Mutating an antibody Fv against a CRM domain-containing protein

The target was a CRM domain-containing protein from a Gammaproteobacteria bacterium: MFKKNAQKKYLRKLGHKLKPVVFIGNSGLSESVLKELFSTINHHELIKIKIKASNRIIRDQIIDEICKKTATQLVTQIGGIALIYKKNPETPKIKLPK

The starting Fv, numbered sequentially along each chain, was: VH: QVQLQQSDAELVKPGASVKISCKASGYTFTSFYIHWAKQKPEQGLEWIGYIQPGSGETKYNEKFKGKATLTADKSSSTAYMQLNSLTSEDSAVYFCKRDLFGHWGQGTTLTVSS VL: DIQMTQSPASLSVSVGETVTITCRASENLEVWLAWYQQKQGKSPQLLVYAAELLADGVPSRFSGSGSGTQYSLKINSLQSEDFGSYYCQHVYYFLTTFGGGTRLEIK

Predicted structure:
Amino acid sequence: MFKKNAQKKYLRKLGHKLKPVVFIGNSGLSESVLKELFSTINHHELIKIKIKASNRIIRDQIIDEICKKTATQLVTQIGGIALIYKKNPETPKIKLPK
Amino acid sequence: QVQLQQSDAELVKPGASVKISCKASGYTFTSFYIHWAKQKPEQGLEWIGYIQPGSGETKYNEKFKGKATLTADKSSSTAYMQLNSLTSEDSAVYFCKRDLFGHWGQGTTLTVSS
Amino acid sequence: DIQMTQSPASLSVSVGETVTITCRASENLEVWLAWYQQKQGKSPQLLVYAAELLADGVPSRFSGSGSGTQYSLKINSLQSEDFGSYYCQHVYYFLTTFGGGTRLEIK
């Protein structure tokens, strides 16, 4: 959903020092985890999450499901850590470059 | 690679019960919710409920409480839906699906003879 | 409970035309609306989620739009493989409501 590579690069720079704030474990994307994701994404717009999965294919499937359910975009992924972004249309905090 | 294989079509009498199966492959069965939906001809889709196979957590659409019971067998990677006290209104195609936006089973047609 | 009304209920169109299908909700859905395509005898396939985001592998001739209580699915330059039924779906957390469907027939 990024209109330009410059926006993705900017978000990657902003997110570089972030620590994961939501953990997705063995039970996958539960209702309580999903509520936490919505709240955290709306508050910060850009967050890191950590996914524990049995293999890389399953991990990527979980990340895809997260992004669809939360309407977020995947900025970058390194191993089990994903950086995801969603603009808060009512109270935006991050201004993307044009 | 992700596949949900549902059991064959069923023809049953009113008052009976049926158990529809949904065998999962190509992923870790316990890591994703299984949802069930009902589709009557020309009436669209209705959500029935879900089960988390790892924890056994279930939730039902109020309309289907008492009608449907969702279970899962981890050892066979198979989810089940039992429908009780069947009537002609239960005649439909039933789908399982992995999570809300995931892969769908091929559907199981249930015909309840009147 | 949220009610979802699709219009039109059916539509007969020719290949190459542009089609718009609408979905109206009884409550504000914000953007939590998906669109599905279902061909005869097959399971539904996701086209659009979060009102406007295309699912992977969906041709760019499909587009979703809308917010609040009114949403649309647009198909530009209709192809023969596009006929079938289309459903809108409100998806909020784990609860979901489907629209009544729109049959798209080639004529």

All structures and outcomes here came from computer predictions, and none was measured.

The first mutant changed T to R at position 28 of the heavy chain, in CDR-H1, where the threonine hydrogen-bonded to target S54. The predicted effect on binding was favorable, and this became the best design so far. The arginine hydrogen-bonded to target N26 and lay against I58, while the heavy G26 backbone gained a bond to target Q61. A long side chain with a polar tip probably suited this mixed surface.

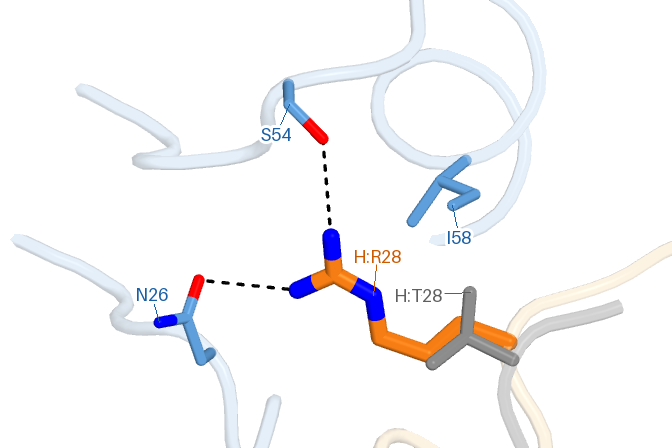
Heavy T to R at position 28, with the old side chain gray, the new one orange, and target N26, S54 and I58 blue. These views use one predicted model apiece and draw its polar contacts as dashes; the description keeps to bonds found in a majority of the models.

The next mutant changed that arginine, with its contacts to target N26 and I58, from R to L at heavy position 28. It was predicted to perform worse than the best design so far, so arginine stayed. Leucine touched both residues but made no hydrogen bond, suggesting that nonpolar contact supplied only part of the benefit.

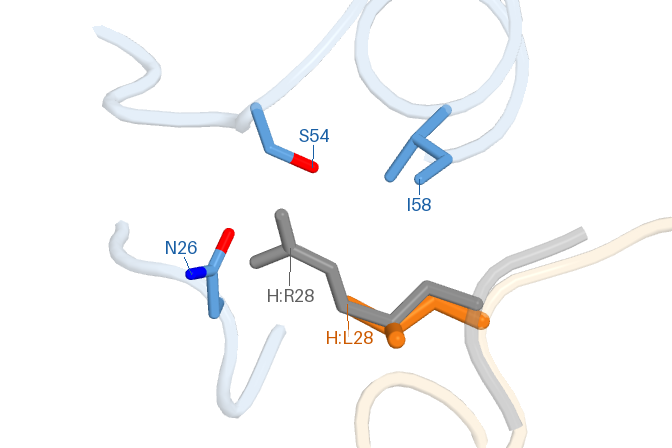
Heavy R to L at position 28, near target N26, S54 and I58.

Two heavy mutations came together, S to A at position 31 and F to L at position 101, in CDR-H3. The serine had bonded to the backbone of target N26, and the phenylalanine rested on target K68 and K69. The modelled hold on the target loosened sharply, and both were discarded. Alanine lacked the bonding hydroxyl and leucine reached only K68, so either could have contributed.

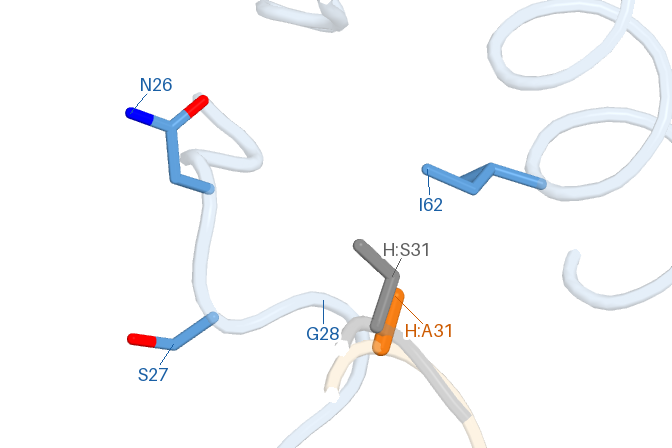
Heavy S to A at position 31, near target N26, S27, G28 and I62.

In the light chain, A to E at position 55 (CDR-L2) accompanied V to Y at position 91 (CDR-L3). Neither original residue touched the target consistently. The binding prediction was favorable, and both mutations were carried forward. The glutamate formed a salt bridge with target K68, while the tyrosine bonded to that lysine's backbone and lay along K69. Both plausibly complemented the lysines, though their shares of the gain could not be separated.

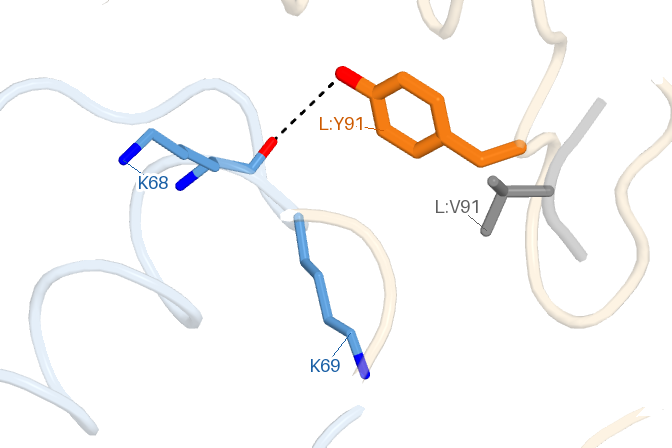
Light V to Y at position 91, beside target K68 and K69.

Next came D to N at heavy position 99. This CDR-H3 aspartate formed a salt bridge with target K69 while pressing against the like-charged E65. The mutant was predicted to perform far worse and was dropped. It could not be placed on the target with confidence. Since asparagine keeps roughly the shape but loses the charge, attraction to K69 probably outweighed any repulsion from E65.

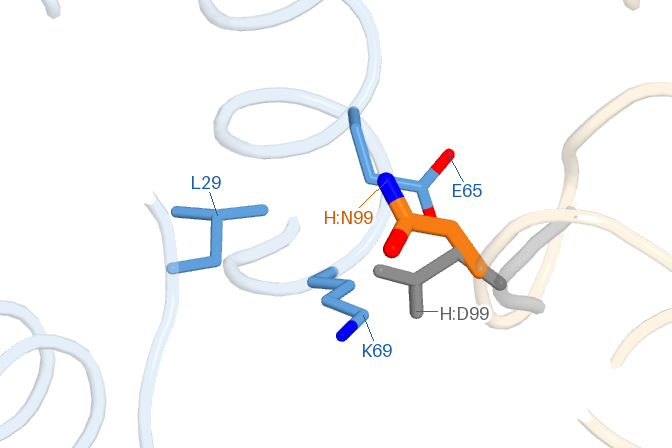
Heavy D to N at position 99, overlaid on the earlier pose with target L29, E65 and K69.

Another mutant changed Y to T at heavy position 33, where the tyrosine lay against target S30 and bonded to the backbone of E31. The computed grip weakened greatly, so tyrosine remained. Threonine made no lasting contact, probably because it was too short to span the gap.

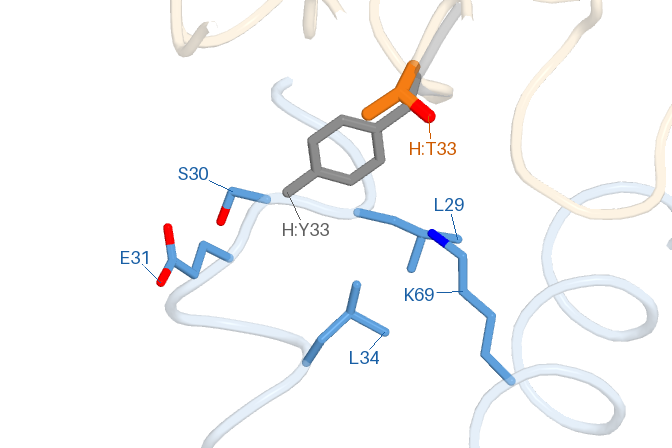
Heavy Y to T at position 33, near target S30, E31 and L34.

A light pair combined W to T at position 32 (CDR-L1) with F to N at position 94. The tryptophan had touched target F38, T70, A71 and K86, and the phenylalanine E31, L34 and K35. The predicted effect was about neutral, and neither was adopted. Threonine lost steady contact, but asparagine hydrogen-bonded to target K69 and the L29 backbone. These bonds may have offset the lost aromatic packing.

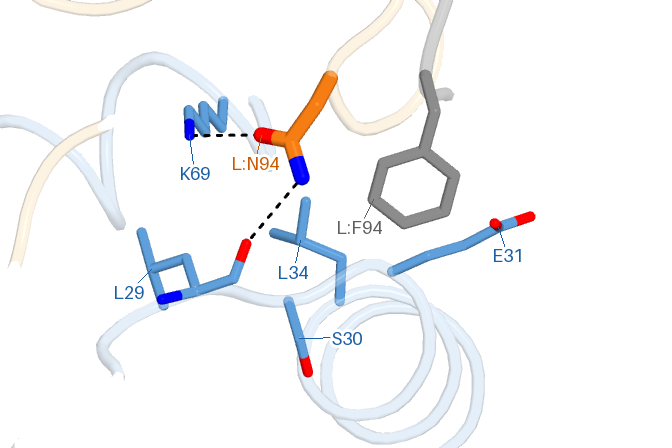
Light F to N at position 94, with the old binder overlaid on the new pose near target L29, E31, L34 and K69.

The following mutation was R to N at heavy position 98, which by then only grazed target Q61 and E65. The mutant fared far worse in the prediction and was set aside. Asparagine had no stable contact, and neighboring heavy L100 and F101 lost interactions with target K69 and E65, respectively. The arginine's slight contacts did not explain so large an effect; it may have supported the shape of CDR-H3.

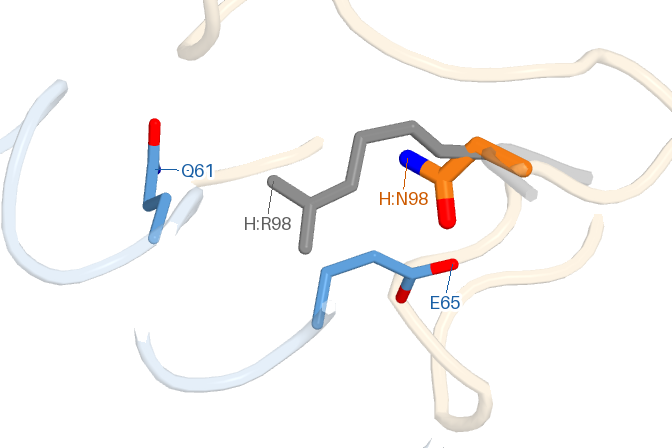
Heavy R to N at position 98, near target Q61 and E65.

Heavy F to A at position 32 was paired with light F to E at position 94. The heavy ring lay against target L29, Q61, I62 and E65, and the light ring against E31, L34 and K35. Predicted binding fell steeply, and both rings stayed. No reliable pose emerged. Lost packing, or a new acid near target E31, could have been responsible.

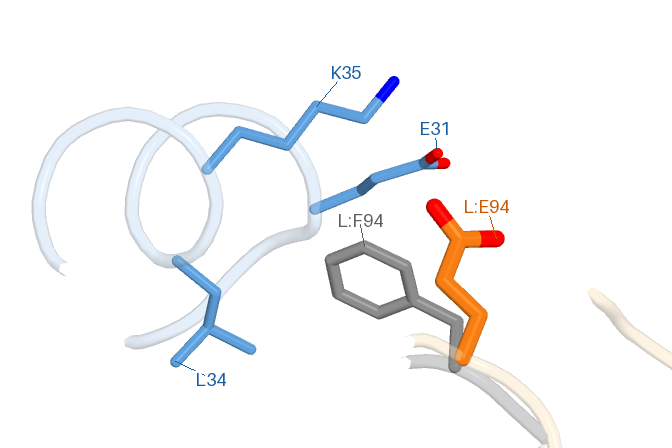
Light F to E at position 94, overlaid on the earlier pose with target E31, L34 and K35.

Light position 32, which touched target F38, T70, A71 and K86, then went from W to Y. The computed verdict on binding was favorable, making this the best design so far. Tyrosine gave up K86 but kept the other contacts and hydrogen-bonded to the T70 backbone. That bond, added to retained ring packing, probably explained the gain.

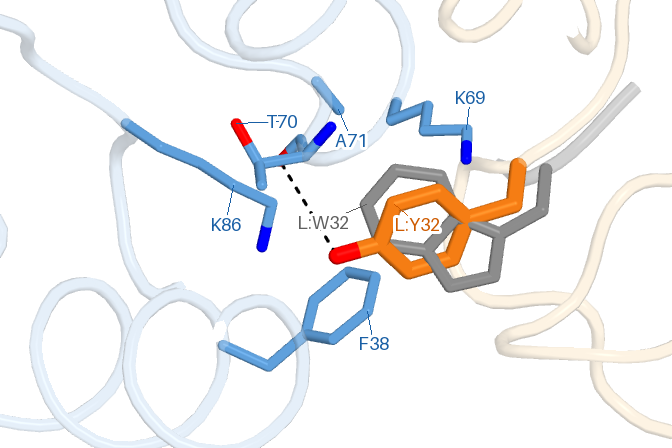
Light W to Y at position 32, near target F38, T70, A71 and K86.

Light A to L at position 50 came with light Y to D at position 91. The alanine sat against target A71, while the tyrosine bonded to the K68 backbone and lay along K69. The mutant was predicted to fall far short of the best design so far and was discarded. Leucine added contact with K68, but aspartate only brushed K69, and heavy F101 lost its contacts with target E65 and K69. Crowding by leucine or loss of the tyrosine may have disturbed this region.

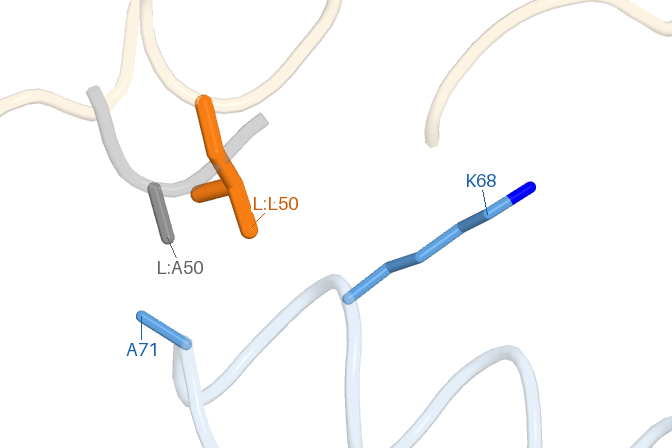
Light A to L at position 50, beside target K68 and A71.

Heavy position 99, still close to target E65 and salt-bridged to K69, was changed from D to H. The modelled hold loosened greatly, so aspartate was retained. Histidine hydrogen-bonded to K69 without a salt bridge, and CDR-H1 lost bonds to the target backbone. As with asparagine, a polar group seemed a poor substitute for negative charge.

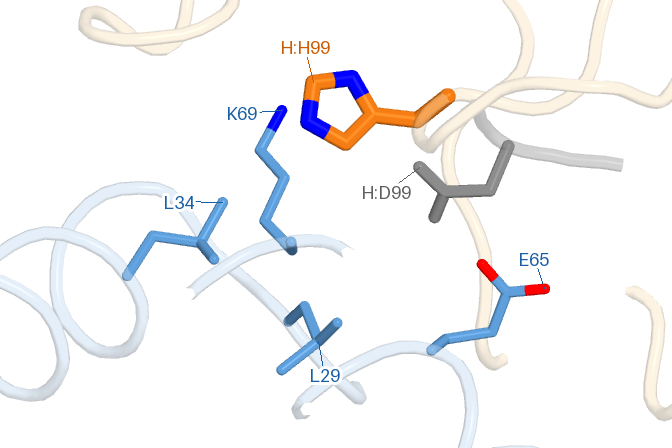
Heavy D to H at position 99, near target E65 and K69.

The next mutation was Y to N at heavy position 27, which made only marginal contact with target Q61. The prediction was strongly unfavorable, and the mutant was dropped. Asparagine touched target I58, but heavy G26 lost its bond to target Q61, and heavy R28 lost contacts with target G25 and N26. The tyrosine may have held CDR-H1 in position for its neighbors.

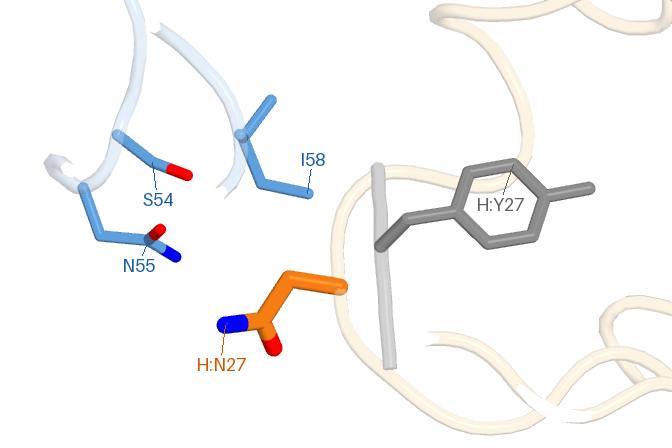
Heavy Y to N at position 27, with the old binder overlaid on the new pose near target S54, N55 and I58.

Heavy F to L at position 101 was then tried alone. The phenylalanine now covered target E65, K68 and K69, and its backbone bonded to E65. The mutant was predicted to perform worse and was not kept. Leucine retained only K68, and the backbone bonds from heavy positions 100 and 101 to E65 disappeared. The broad ring probably seated the loop better against this helix.

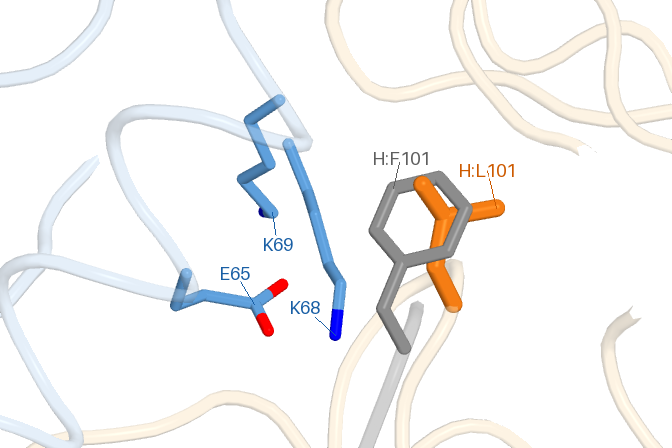
Heavy F to L at position 101, beside target E65, K68 and K69.

Another heavy pair was R to S at position 28 and L to G at position 100. The arginine touched target N26 and I58 and now bonded to the G25 and K52 backbones, while the leucine rested on K69 and bonded through its backbone to E65. The computed grip weakened sharply, and neither mutation was kept. Serine reached only I58, and glycine scarcely met E65 or K69. Lost reach and added loop flexibility were both plausible causes.

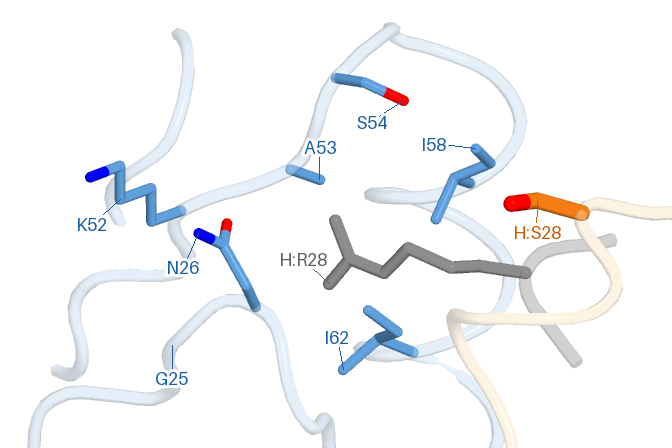
Heavy R to S at position 28, near target G25, N26, K52 and I58.

In the light framework, Y to F at position 49 altered a residue lying against target K68. The predicted effect was essentially neutral, and tyrosine stayed. Phenylalanine made the same contact, suggesting that the hydroxyl contributed little.

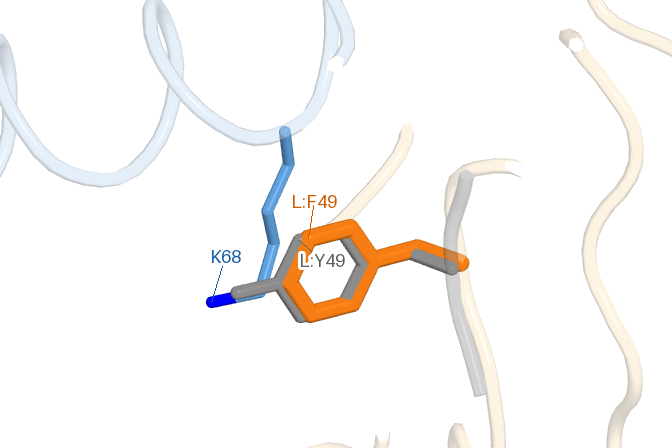
Light Y to F at position 49, beside target K68.

Heavy T to I at position 30 was combined with heavy L to Y at position 100. The threonine skimmed target N26 and S27, while the leucine touched K69 and bonded through its backbone to E65. The mutant performed worse in the prediction and was set aside. Isoleucine remained peripheral and tyrosine still touched K69, but the heavy D99 salt bridge and the loop's backbone bonds to E65 were lost. The larger ring may have displaced CDR-H3, though its effect was not isolated.

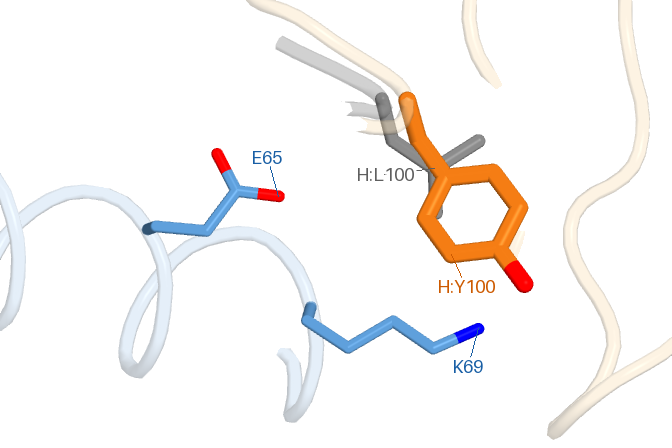
Heavy L to Y at position 100, beside target E65 and K69.

The best design overall carried heavy T to R at position 28, and light W to Y at position 32, A to E at position 55 and V to Y at position 91. It had a confidently modelled interface and was predicted to bind far better than the start. Its sequence was: VH: QVQLQQSDAELVKPGASVKISCKASGYRFTSFYIHWAKQKPEQGLEWIGYIQPGSGETKYNEKFKGKATLTADKSSSTAYMQLNSLTSEDSAVYFCKRDLFGHWGQGTTLTVSS VL: DIQMTQSPASLSVSVGETVTITCRASENLEVYLAWYQQKQGKSPQLLVYAAELLEDGVPSRFSGSGSGTQYSLKINSLQSEDFGSYYCQHYYYFLTTFGGGTRLEIK

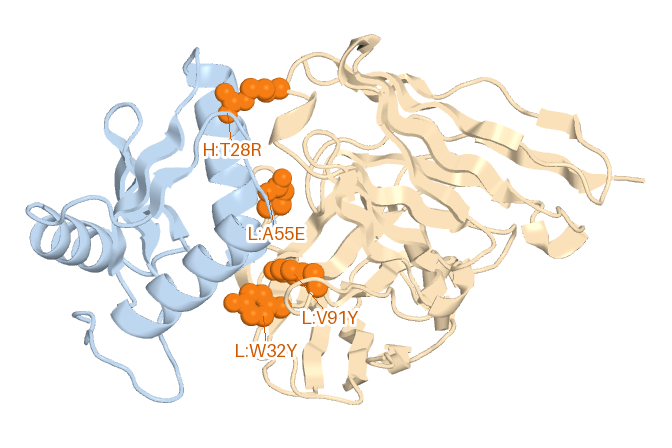
The final complex, with the target pale blue, the binder pale orange and the side chains that differ from the start as orange spheres.

The predictions favored a binder that met target K68 and K69 with both acids and aromatic rings. Heavy D99 supplied negative charge and heavy F101 broad packing, while light E55 and Y91 helped as a pair. Either ring served at light position 49. Around this center, the predictions favored a long hydrogen-bond donor at heavy position 28, tyrosine at heavy position 33 to reach target S30 and E31, and tyrosine at light position 32 to reach the target T70 backbone. Heavy F32 and L100 also lay in the interface, but were changed only in pairs. Light positions 32 and 94 tolerated small polar residues together, without gain.

The changes to avoid, by these predictions, were removing the charge at heavy position 99, shortening heavy R28, Y33 or F101, and swapping heavy Y27 or R98 for a small polar residue merely because they made little contact with the target.